A helical surface rich in glycine, alanine and serine poses a chemical problem: small side chains offer little to hold, and a binder has to cover the nearby leucines and valines while also accommodating lysine and glutamate. Such was the site on this target, a bacterial toxin YdaT domain-containing protein from Betaproteobacteria.

Target sequence: MRNTSQKTLIGLLREAVNEWRRNERWSRETVVDEIVRVHHARGYDRLTGIDFNPPSHDAFARMKANADKLFRWLDDDSKDSNLLPANFIPSVLAALPLDLRCRFLIDLLDPVGLTVSVLECHPGPAGMLSAHLSLLKEAGEANVAMGEVVGEMNRDRLLAARKEIDESVLAHQAARQAIDAALSTVKG

The starting design was an 88-residue minibinder that met the site with two helices: SPESRQVDRLIAQAADVLVWLQKYLKRAKKAEKQGVKNQRDAGDPKMLKAVKKYFKALKAQARSDIRLVAGILTALIKLKARIDAEDQ

Predicted complex (target, then binder):
């Protein structure tokens, strides 16, 4: 049974794109033009066969047509069968600012017990501090979840503790990836 | 400046983590009350003592983490002030 409080993949992505628009004070046309630019710059048009750039005498008309197309793709409230192609998702993600990209991915993956780590974790002290703060949060939650099982063992507490233990493992893996990224930039 | 914005993000993250750690301490205290009650009801004085000791240690760890992150947050605020002074 569909839970009306849950958000779809397309709905979450639309929210991320619209928040990006608001943050930048951009029109629909401007944000879509940036997504299309990233799509082509990364060669994803050739990789996926998805193309936005018909030759055009009028750049504004091209931008408007592209915006209409993408925002129709992002509208999953209707019965329109022209929903976002799955292979375009990486192009939208690549264009999104990092914080919005992460929020979308966390919201998408959290119901299935996964989270994300940033592959672009910076090797400098700021990046390492961020990883350590994440470890502290997730290890703390895992510790208290285990304490709750010790306090009263039941199925719900056991399932919750398992979830928090899994998330602590992922936080350790993310810290390891941050260290690996730092090692790749250090000579010697 | 990019450096100032990066430190702002770290301050926000540390503050958020501190809020969560404080919530974990409250949850640990609630779990302790339940665990102590269950062992008292079971009439097992050795296990009751062990459970009390266990939760004392769990709370001590949570308080230690809170002190660590509060220290990090304080240090980041000082760093931000220095960066903003240099940016003038």
């Amino acid at each position: 049974m569909r839970n009306t409080s849950q958000k779809t993949l397309i709905g979450l992505l639309r929210e991320a794109v619209n928040e990006w628009r608001r943050n930048e004070r951009w029109s629909r046309e401007t944000v879509v033009d940036e997504i299309v630019r990233v799509h082509h710059a990364r060669g994803y048009d050739r990789l996926t066969g998805i193309d936005f750039n018909p030759p055009s005498h009028d750049a504004f008309a091209r931008m408007k047509a592209n915006a209409d197309k993408l925002f129709r793709w992002l509208d999953d409230d209707s019965k329109d069968s022209n929903l976002l192609p799955a292979n375009f998702i990486p192009s939208v993600l690549a264009a999104l600012p990092l914080d919005l990209r992460c929020r979308f991915l966390i919201d998408l993956l959290d119901p299935v017990g996964l989270t994300v780590s940033v592959l672009e974790c910076h090797p400098g002290p700021a990046g390492m501090l961020s990883a350590h703060l994440s470890l502290l949060k997730e290890a703390g939650e895992a510790n208290v979840a285990m304490g709750e099982v010790v306090g009263e063992m039941n199925r719900d507490r056991l399932l919750a503790a398992r979830k928090e233990i899994d998330e602590s493992v992922l936080a350790h893996q993310a810290a390891r990836q941050a260290i690996d990224a730092a090692l790749s930039t250090v000579k010697g | 400046s990019p450096e100032s914005r990066q430190v702002d993000r770290l301050i926000a993250q540390a503050a958020d983590v501190l809020v969560w750690l404080q919530k974990y301490l409250k949850r640990a205290k609630k779990a302790e009350k339940q665990g102590v009650k269950n062992q008292r009801d079971a009439g097992d004085p050795k296990m009751l003592k062990a459970v009390k000791k266990y939760f004392k240690a769990l709370k001590a760890q949570a308080r230690s983490d809170i002190r660590l992150v509060a220290g990090i947050l304080t240090a980041l605020i000082k760093l931000k002030a220095r960066i903003d002074a240099e940016d003038q």

Every structure and effect on binding described here was computed rather than measured, and is at best a reasonable guess. Each variant was made from, and compared with, the best design up to that point, called the reference. Mutations always refer to the binder, and residues numbered above 100 belong to the target.

## Variant 1: Y24R

With Y24R introduced, predicted affinity for the target fell. On the binder's first helix, Y24 had lain against target G140, E141 and V144, hydrogen bonding to E141 and to the backbone of K137. Arginine might seem a natural partner for glutamate, but the variant could not be placed reliably. A flat ring probably suited the surface over the glycine better than a flexible, charged chain.

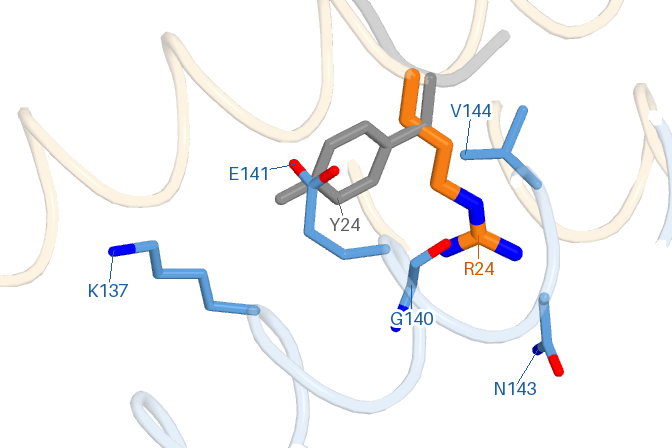
Y24R beside target K137, G140, E141 and V144, with the old side chain in gray, the new one in orange and target residues in blue. Each close-up shows one of several predicted models, with close polar atoms joined by dashes; some don't hold up in repeat predictions, and the text doesn't count them.

## Variant 2: Q13M/L76I

Q13M/L76I was predicted to be unfavorable for binding. Q13, on the first helix, had hydrogen bonded to target S130 and S134, while L76, on the second, had touched L129. No dependable complex emerged. Methionine cannot reproduce an amide's hydrogen bonds, which offered a plausible explanation, although the altered branching at position 76 may also have mattered.

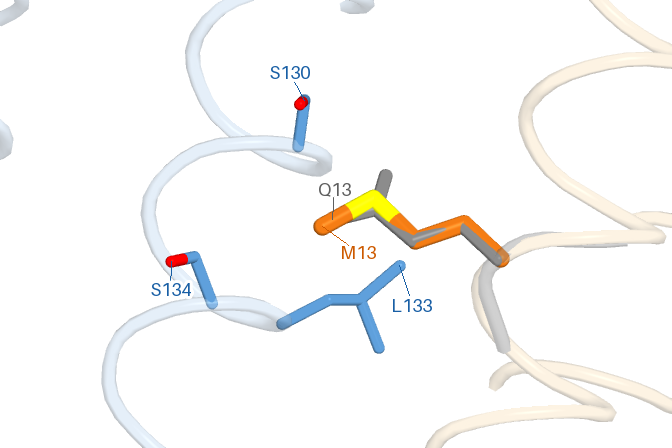
Q13M with target S130, L133 and S134.

## Variant 3: Y54L

Grafting Y54L onto the reference loosened its modelled grip on the target. From the second helix, Y54 had covered target G147 and V150. With leucine, the binder's placement became uncertain. Because glycine has no side chain, its partner must supply the reach, and leucine may have been too short.

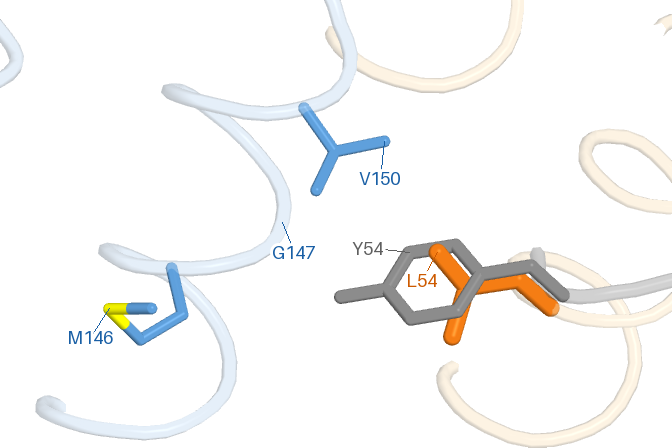
Y54L near target M146, G147 and V150.

## Variant 4: D16R/L58M

Under D16R/L58M, computed affinity went down. D16, on the first helix, had formed a salt bridge with target K137, and L58, on the second, had rested against N143. The new contacts could not be established. Setting arginine opposite lysine likely turned attraction into repulsion, but the effect of methionine was not tested separately.

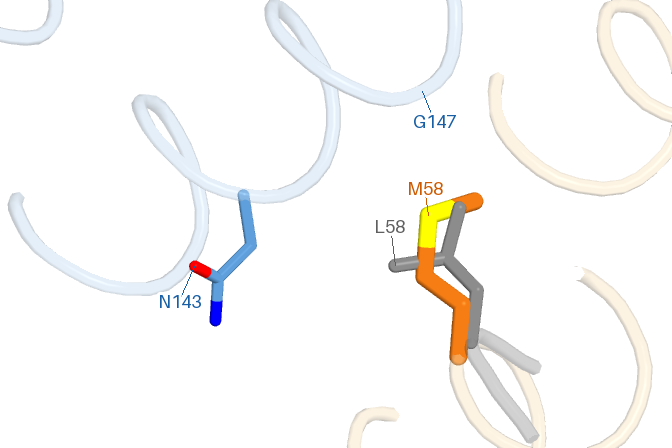
L58M alongside target N143 and G147.

## Variant 5: R27Y

Binding was modelled for R27Y, which hurt it severely. R27, on the first helix, had formed salt bridges with target E141 and E148 while leaning on V144. The tyrosine variant had no trustworthy bound arrangement. A ring could in principle cover the valine, so the missing positive charge was the likelier cause.

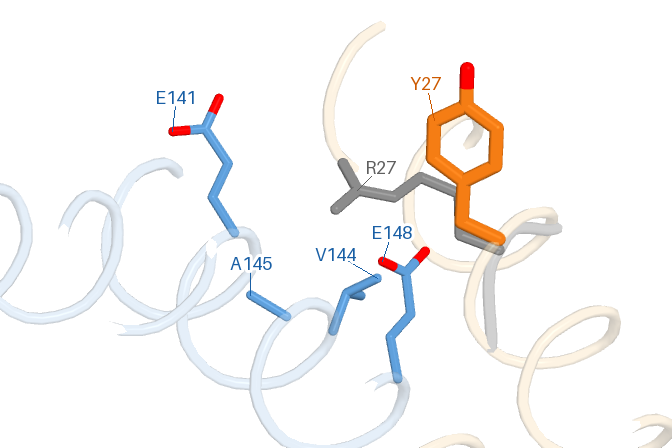
R27Y amid target E141, V144, A145 and E148.

## Variant 6: W20A/Y54T

Following W20A/Y54T, the complex showed impaired binding in the prediction. W20, on the first helix, had lain against target K137, and Y54 against G147 and V150. With both rings gone, the binding geometry was unresolved. The result agreed with Y54L in suggesting a need for bulk at position 54, but left the tryptophan's share unknown.

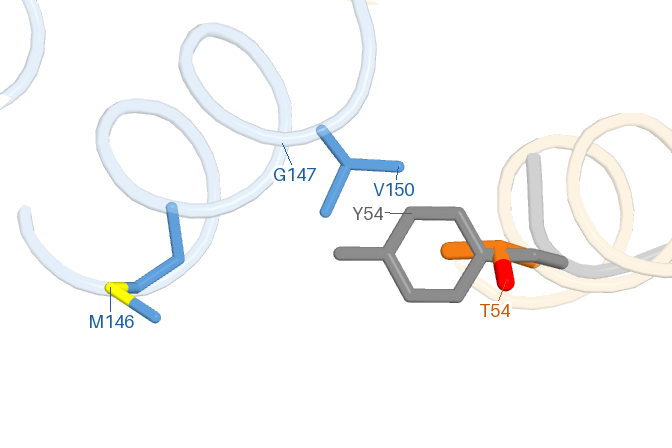
Y54T laid onto the earlier design's pose, with target M146, G147 and V150.

## Variant 7: L10Y/W20Y

With L10Y/W20Y introduced, expected affinity held roughly steady. On the first helix, Y10 met target A126 and S130 as leucine had, and Y20 took over the contact with K137, although binder Q6 lost touch with A126. Tyrosine apparently offered enough nonpolar surface at both positions. The pair was not carried forward.

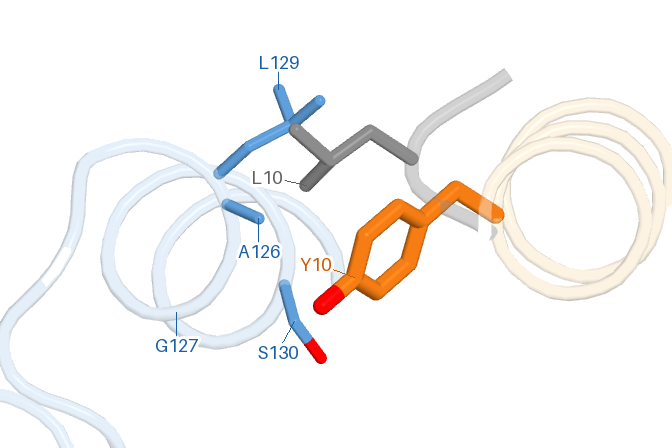
L10Y next to target A126, G127, L129 and S130.

## Variant 8: L10R

L10R was computed to be about neutral for binding. Arginine kept the contact with target S130, traded A126 for L129 and added a salt bridge with E120. Exposed ion pairs often barely repay the cost of shedding water and fixing a flexible chain, which may have happened here. The starting design remained the reference.

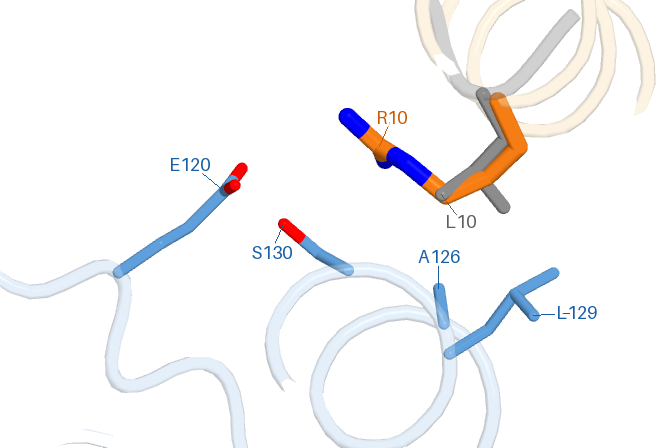
L10R with target E120, A126, L129 and S130.

## Variant 9: V19S

Adding V19S to the reference improved its predicted grip. Neither valine nor serine at this first-helix position made a lasting contact with the target, so the contacts did not explain the gain. The variant became the new reference.

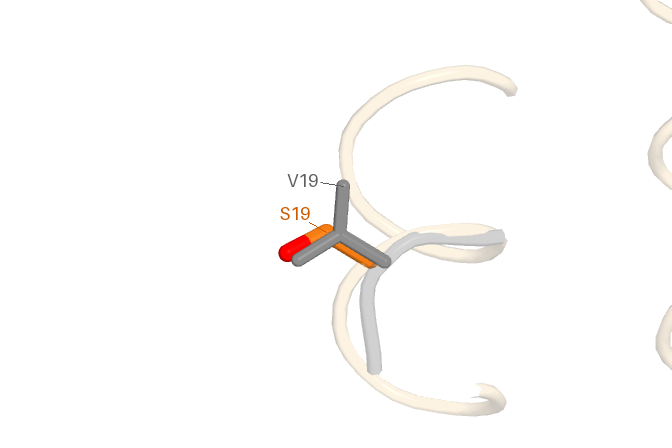
V19S, with no target residue close enough to be drawn.

## Variant 10: A14V

Under A14V, modelled affinity went down sharply. A14, on the first helix, had sat against target L133, and with valine no convincing complex was found. Alanine's methyl group probably filled the available room already. Valine is both larger and less comfortable in a helix, so extra hydrophobic surface need not help.

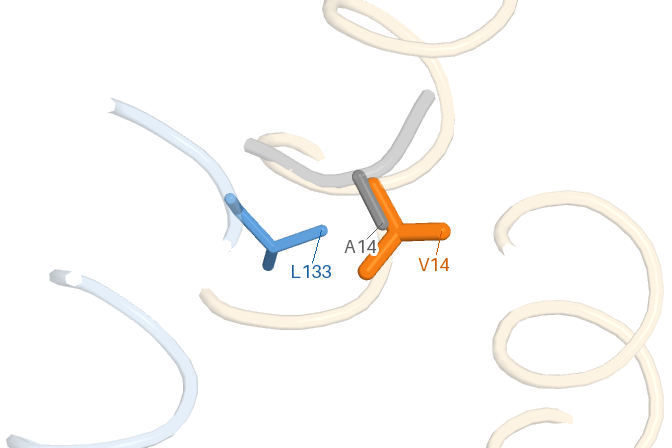
A14V opposite target L133.

## Variant 11: K78Q/E86A

Binding was evaluated for K78Q/E86A, which was predicted to help. Both mutations removed charges toward the end of the second helix, and neither position engaged the target consistently before or after. The interface offered no explanation, and neither mutation could be credited alone. Both joined V19S in the reference.

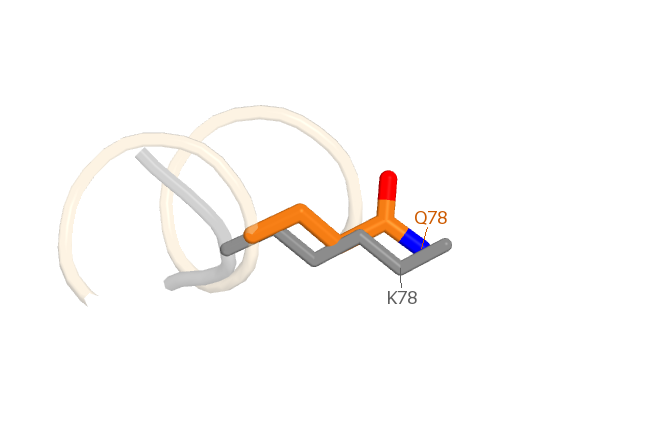
K78Q, with no target residue near enough to appear.

## Variant 12: R27Q/Q34E

Following R27Q/Q34E, computed binding was greatly impaired. R27 had paired with target E141 and E148, and Q34, further along the first helix, had touched the loop residue E152. The variant could not be positioned with confidence. Removing a positive charge and adding a negative one both plausibly worked against this acidic stretch.

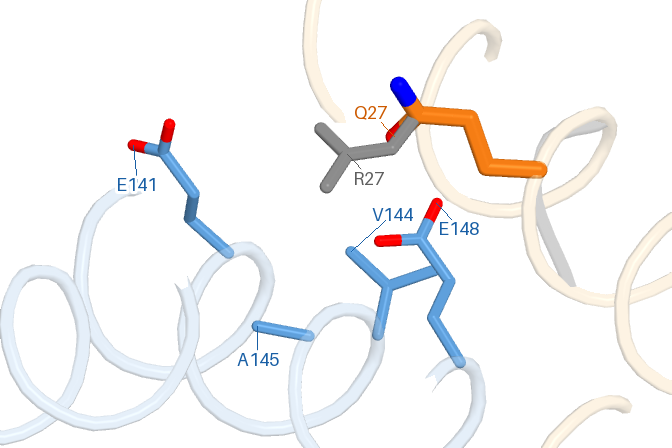
R27Q facing target E141, V144, A145 and E148.

## Variant 13: A28W

With A28W introduced, predicted affinity fell steeply. A28, on the first helix, had only grazed target V144, which could suggest a gap to fill. Yet tryptophan left the binding mode undefined. Its large, rigid ring may have exceeded the space and held the helices apart.

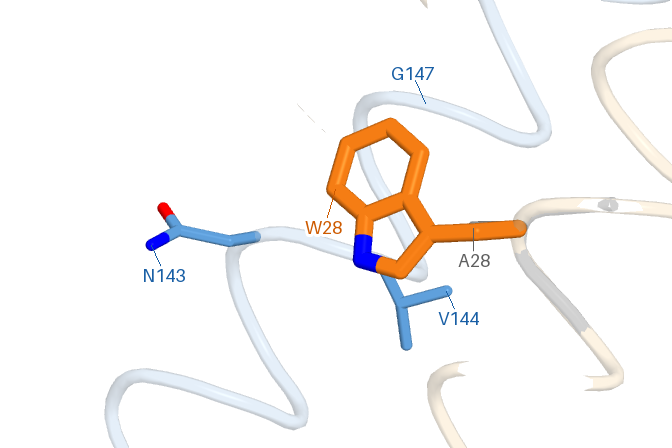
A28W near target N143, V144 and G147.

## Variant 14: N38S/F55L

N38S/F55L was unfavorable for modelled binding. N38, on the first helix, had hydrogen bonded to the backbone of target G151, which the shorter serine scarcely reached. On the second helix, F55 had spanned G147, V150 and G151, whereas leucine retained only G147. Binder Q34 also lost its contact with E152, suggesting that this whole end of the interface had loosened.

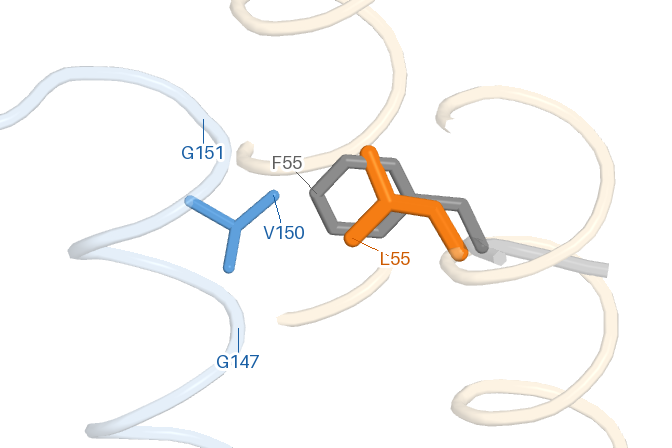
F55L with target G147, V150 and G151.

## Variant 15: R27I

Grafting R27I onto the reference greatly weakened its expected grip. Isoleucine still touched target V144 and E148, but the salt bridges to E141 and E148 were gone. Together with the tyrosine and glutamine variants, this suggested that neither packing nor neutral polarity could stand in for arginine's charge.

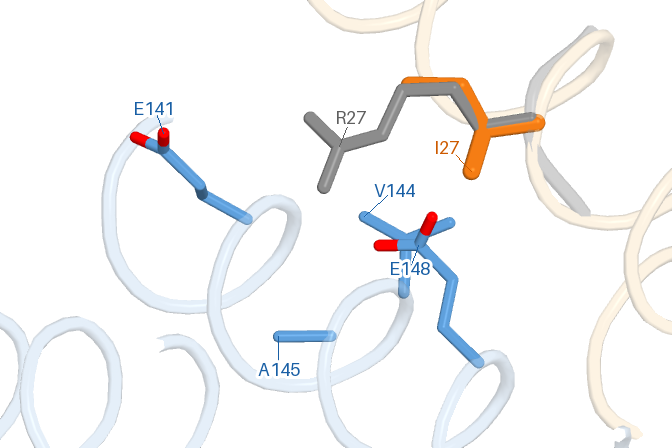
R27I beside target E141, V144, A145 and E148.

## Variant 16: N38Y/F55V

Under N38Y/F55V, computed affinity dropped a long way. The original residues had converged on target G151, with F55 also covering G147 and V150, and their replacements gave no reliable structure of the complex. Valine may have been too small for that patch, or tyrosine too long to preserve the backbone hydrogen bond.

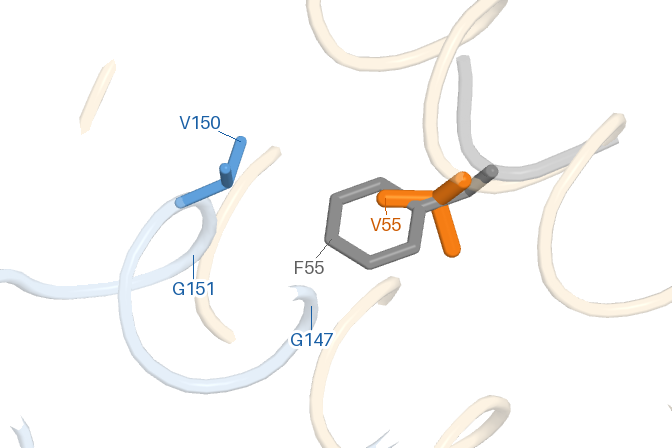
F55V opposite target G147, V150 and G151.

## Variant 17: A62F

Binding was modelled for A62F, which helped it. On the second helix, A62 had made no persistent target contact, whereas phenylalanine reached G140 and V144, the patch also covered by binder Y24. The ring presumably filled the space left open by the glycine.

Elsewhere, binder L58, L68 and I72 lost their respective contacts with target N143, L136 and L133, so one well-placed ring seemed to outweigh those losses. A62F was kept in the reference.

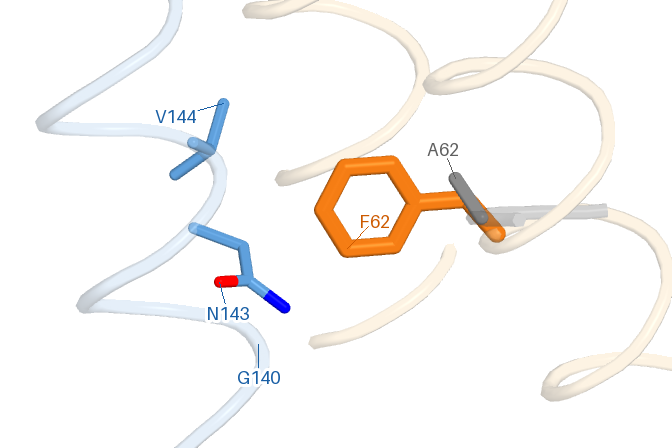
A62F alongside target G140, N143 and V144.

## Variant 18: F55Q

Following F55Q, the complex showed weaker predicted binding. Glutamine merely brushed target G147, V150 and G151, where phenylalanine had packed. This single mutation supported what the paired leucine and valine variants had suggested: the shallow patch probably needed a broad, nonpolar ring. F55 was retained.

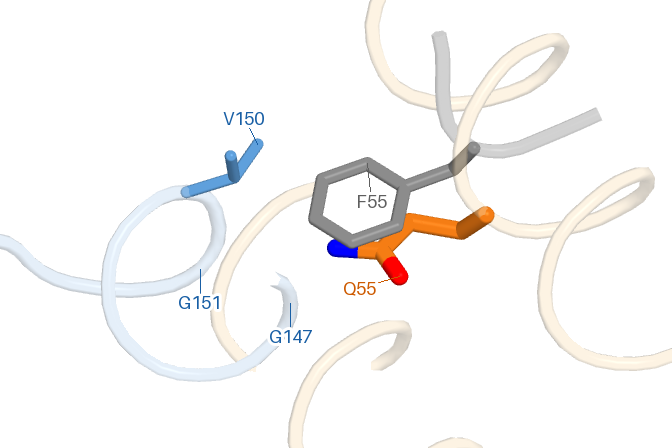
F55Q near target G147, V150 and G151.

## The final design

The best design overall was variant 17, which carried V19S/A62F/K78Q/E86A and was predicted to bind far better than the start. In its confidently modelled interface, binder Q34 also hydrogen bonded to target E152 and R157, and binder V69 touched L133.

Final sequence: SPESRQVDRLIAQAADVLSWLQKYLKRAKKAEKQGVKNQRDAGDPKMLKAVKKYFKALKAQFRSDIRLVAGILTALIQLKARIDAADQ

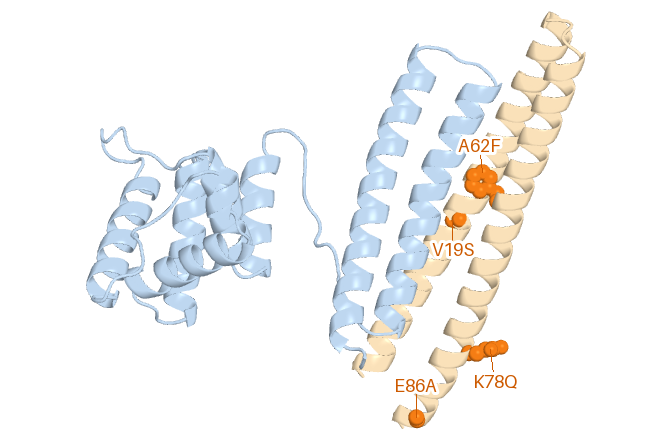
The whole final complex, with the target in pale blue, the binder in pale orange and side chains that differ from the start as orange spheres.

## What the target wanted from a binder

The predictions favored aromatic rings over the target's glycines and neighboring valines: Y24 and F62 at G140 and V144, and Y54 and F55 around G147 and V150. They strongly favored a positively charged R27 between target E141 and E148. Evidence from paired mutations, and so less certain, supported an acidic D16 opposite K137 and hydrogen-bonding amides at Q13 and N38.

Binder position 10 tolerated leucine, tyrosine or arginine, and position 20 accepted tryptophan or tyrosine. S19 and the Q78/A86 pair were preferred for reasons the contacts did not reveal. The predictions argued against removing the charge at 27, replacing the rings at 24, 54 and 55, or crowding A14 and A28. Of the alanines that were enlarged, only the one with no steady hold on the target gave a predicted gain, while those already touching it were better left small.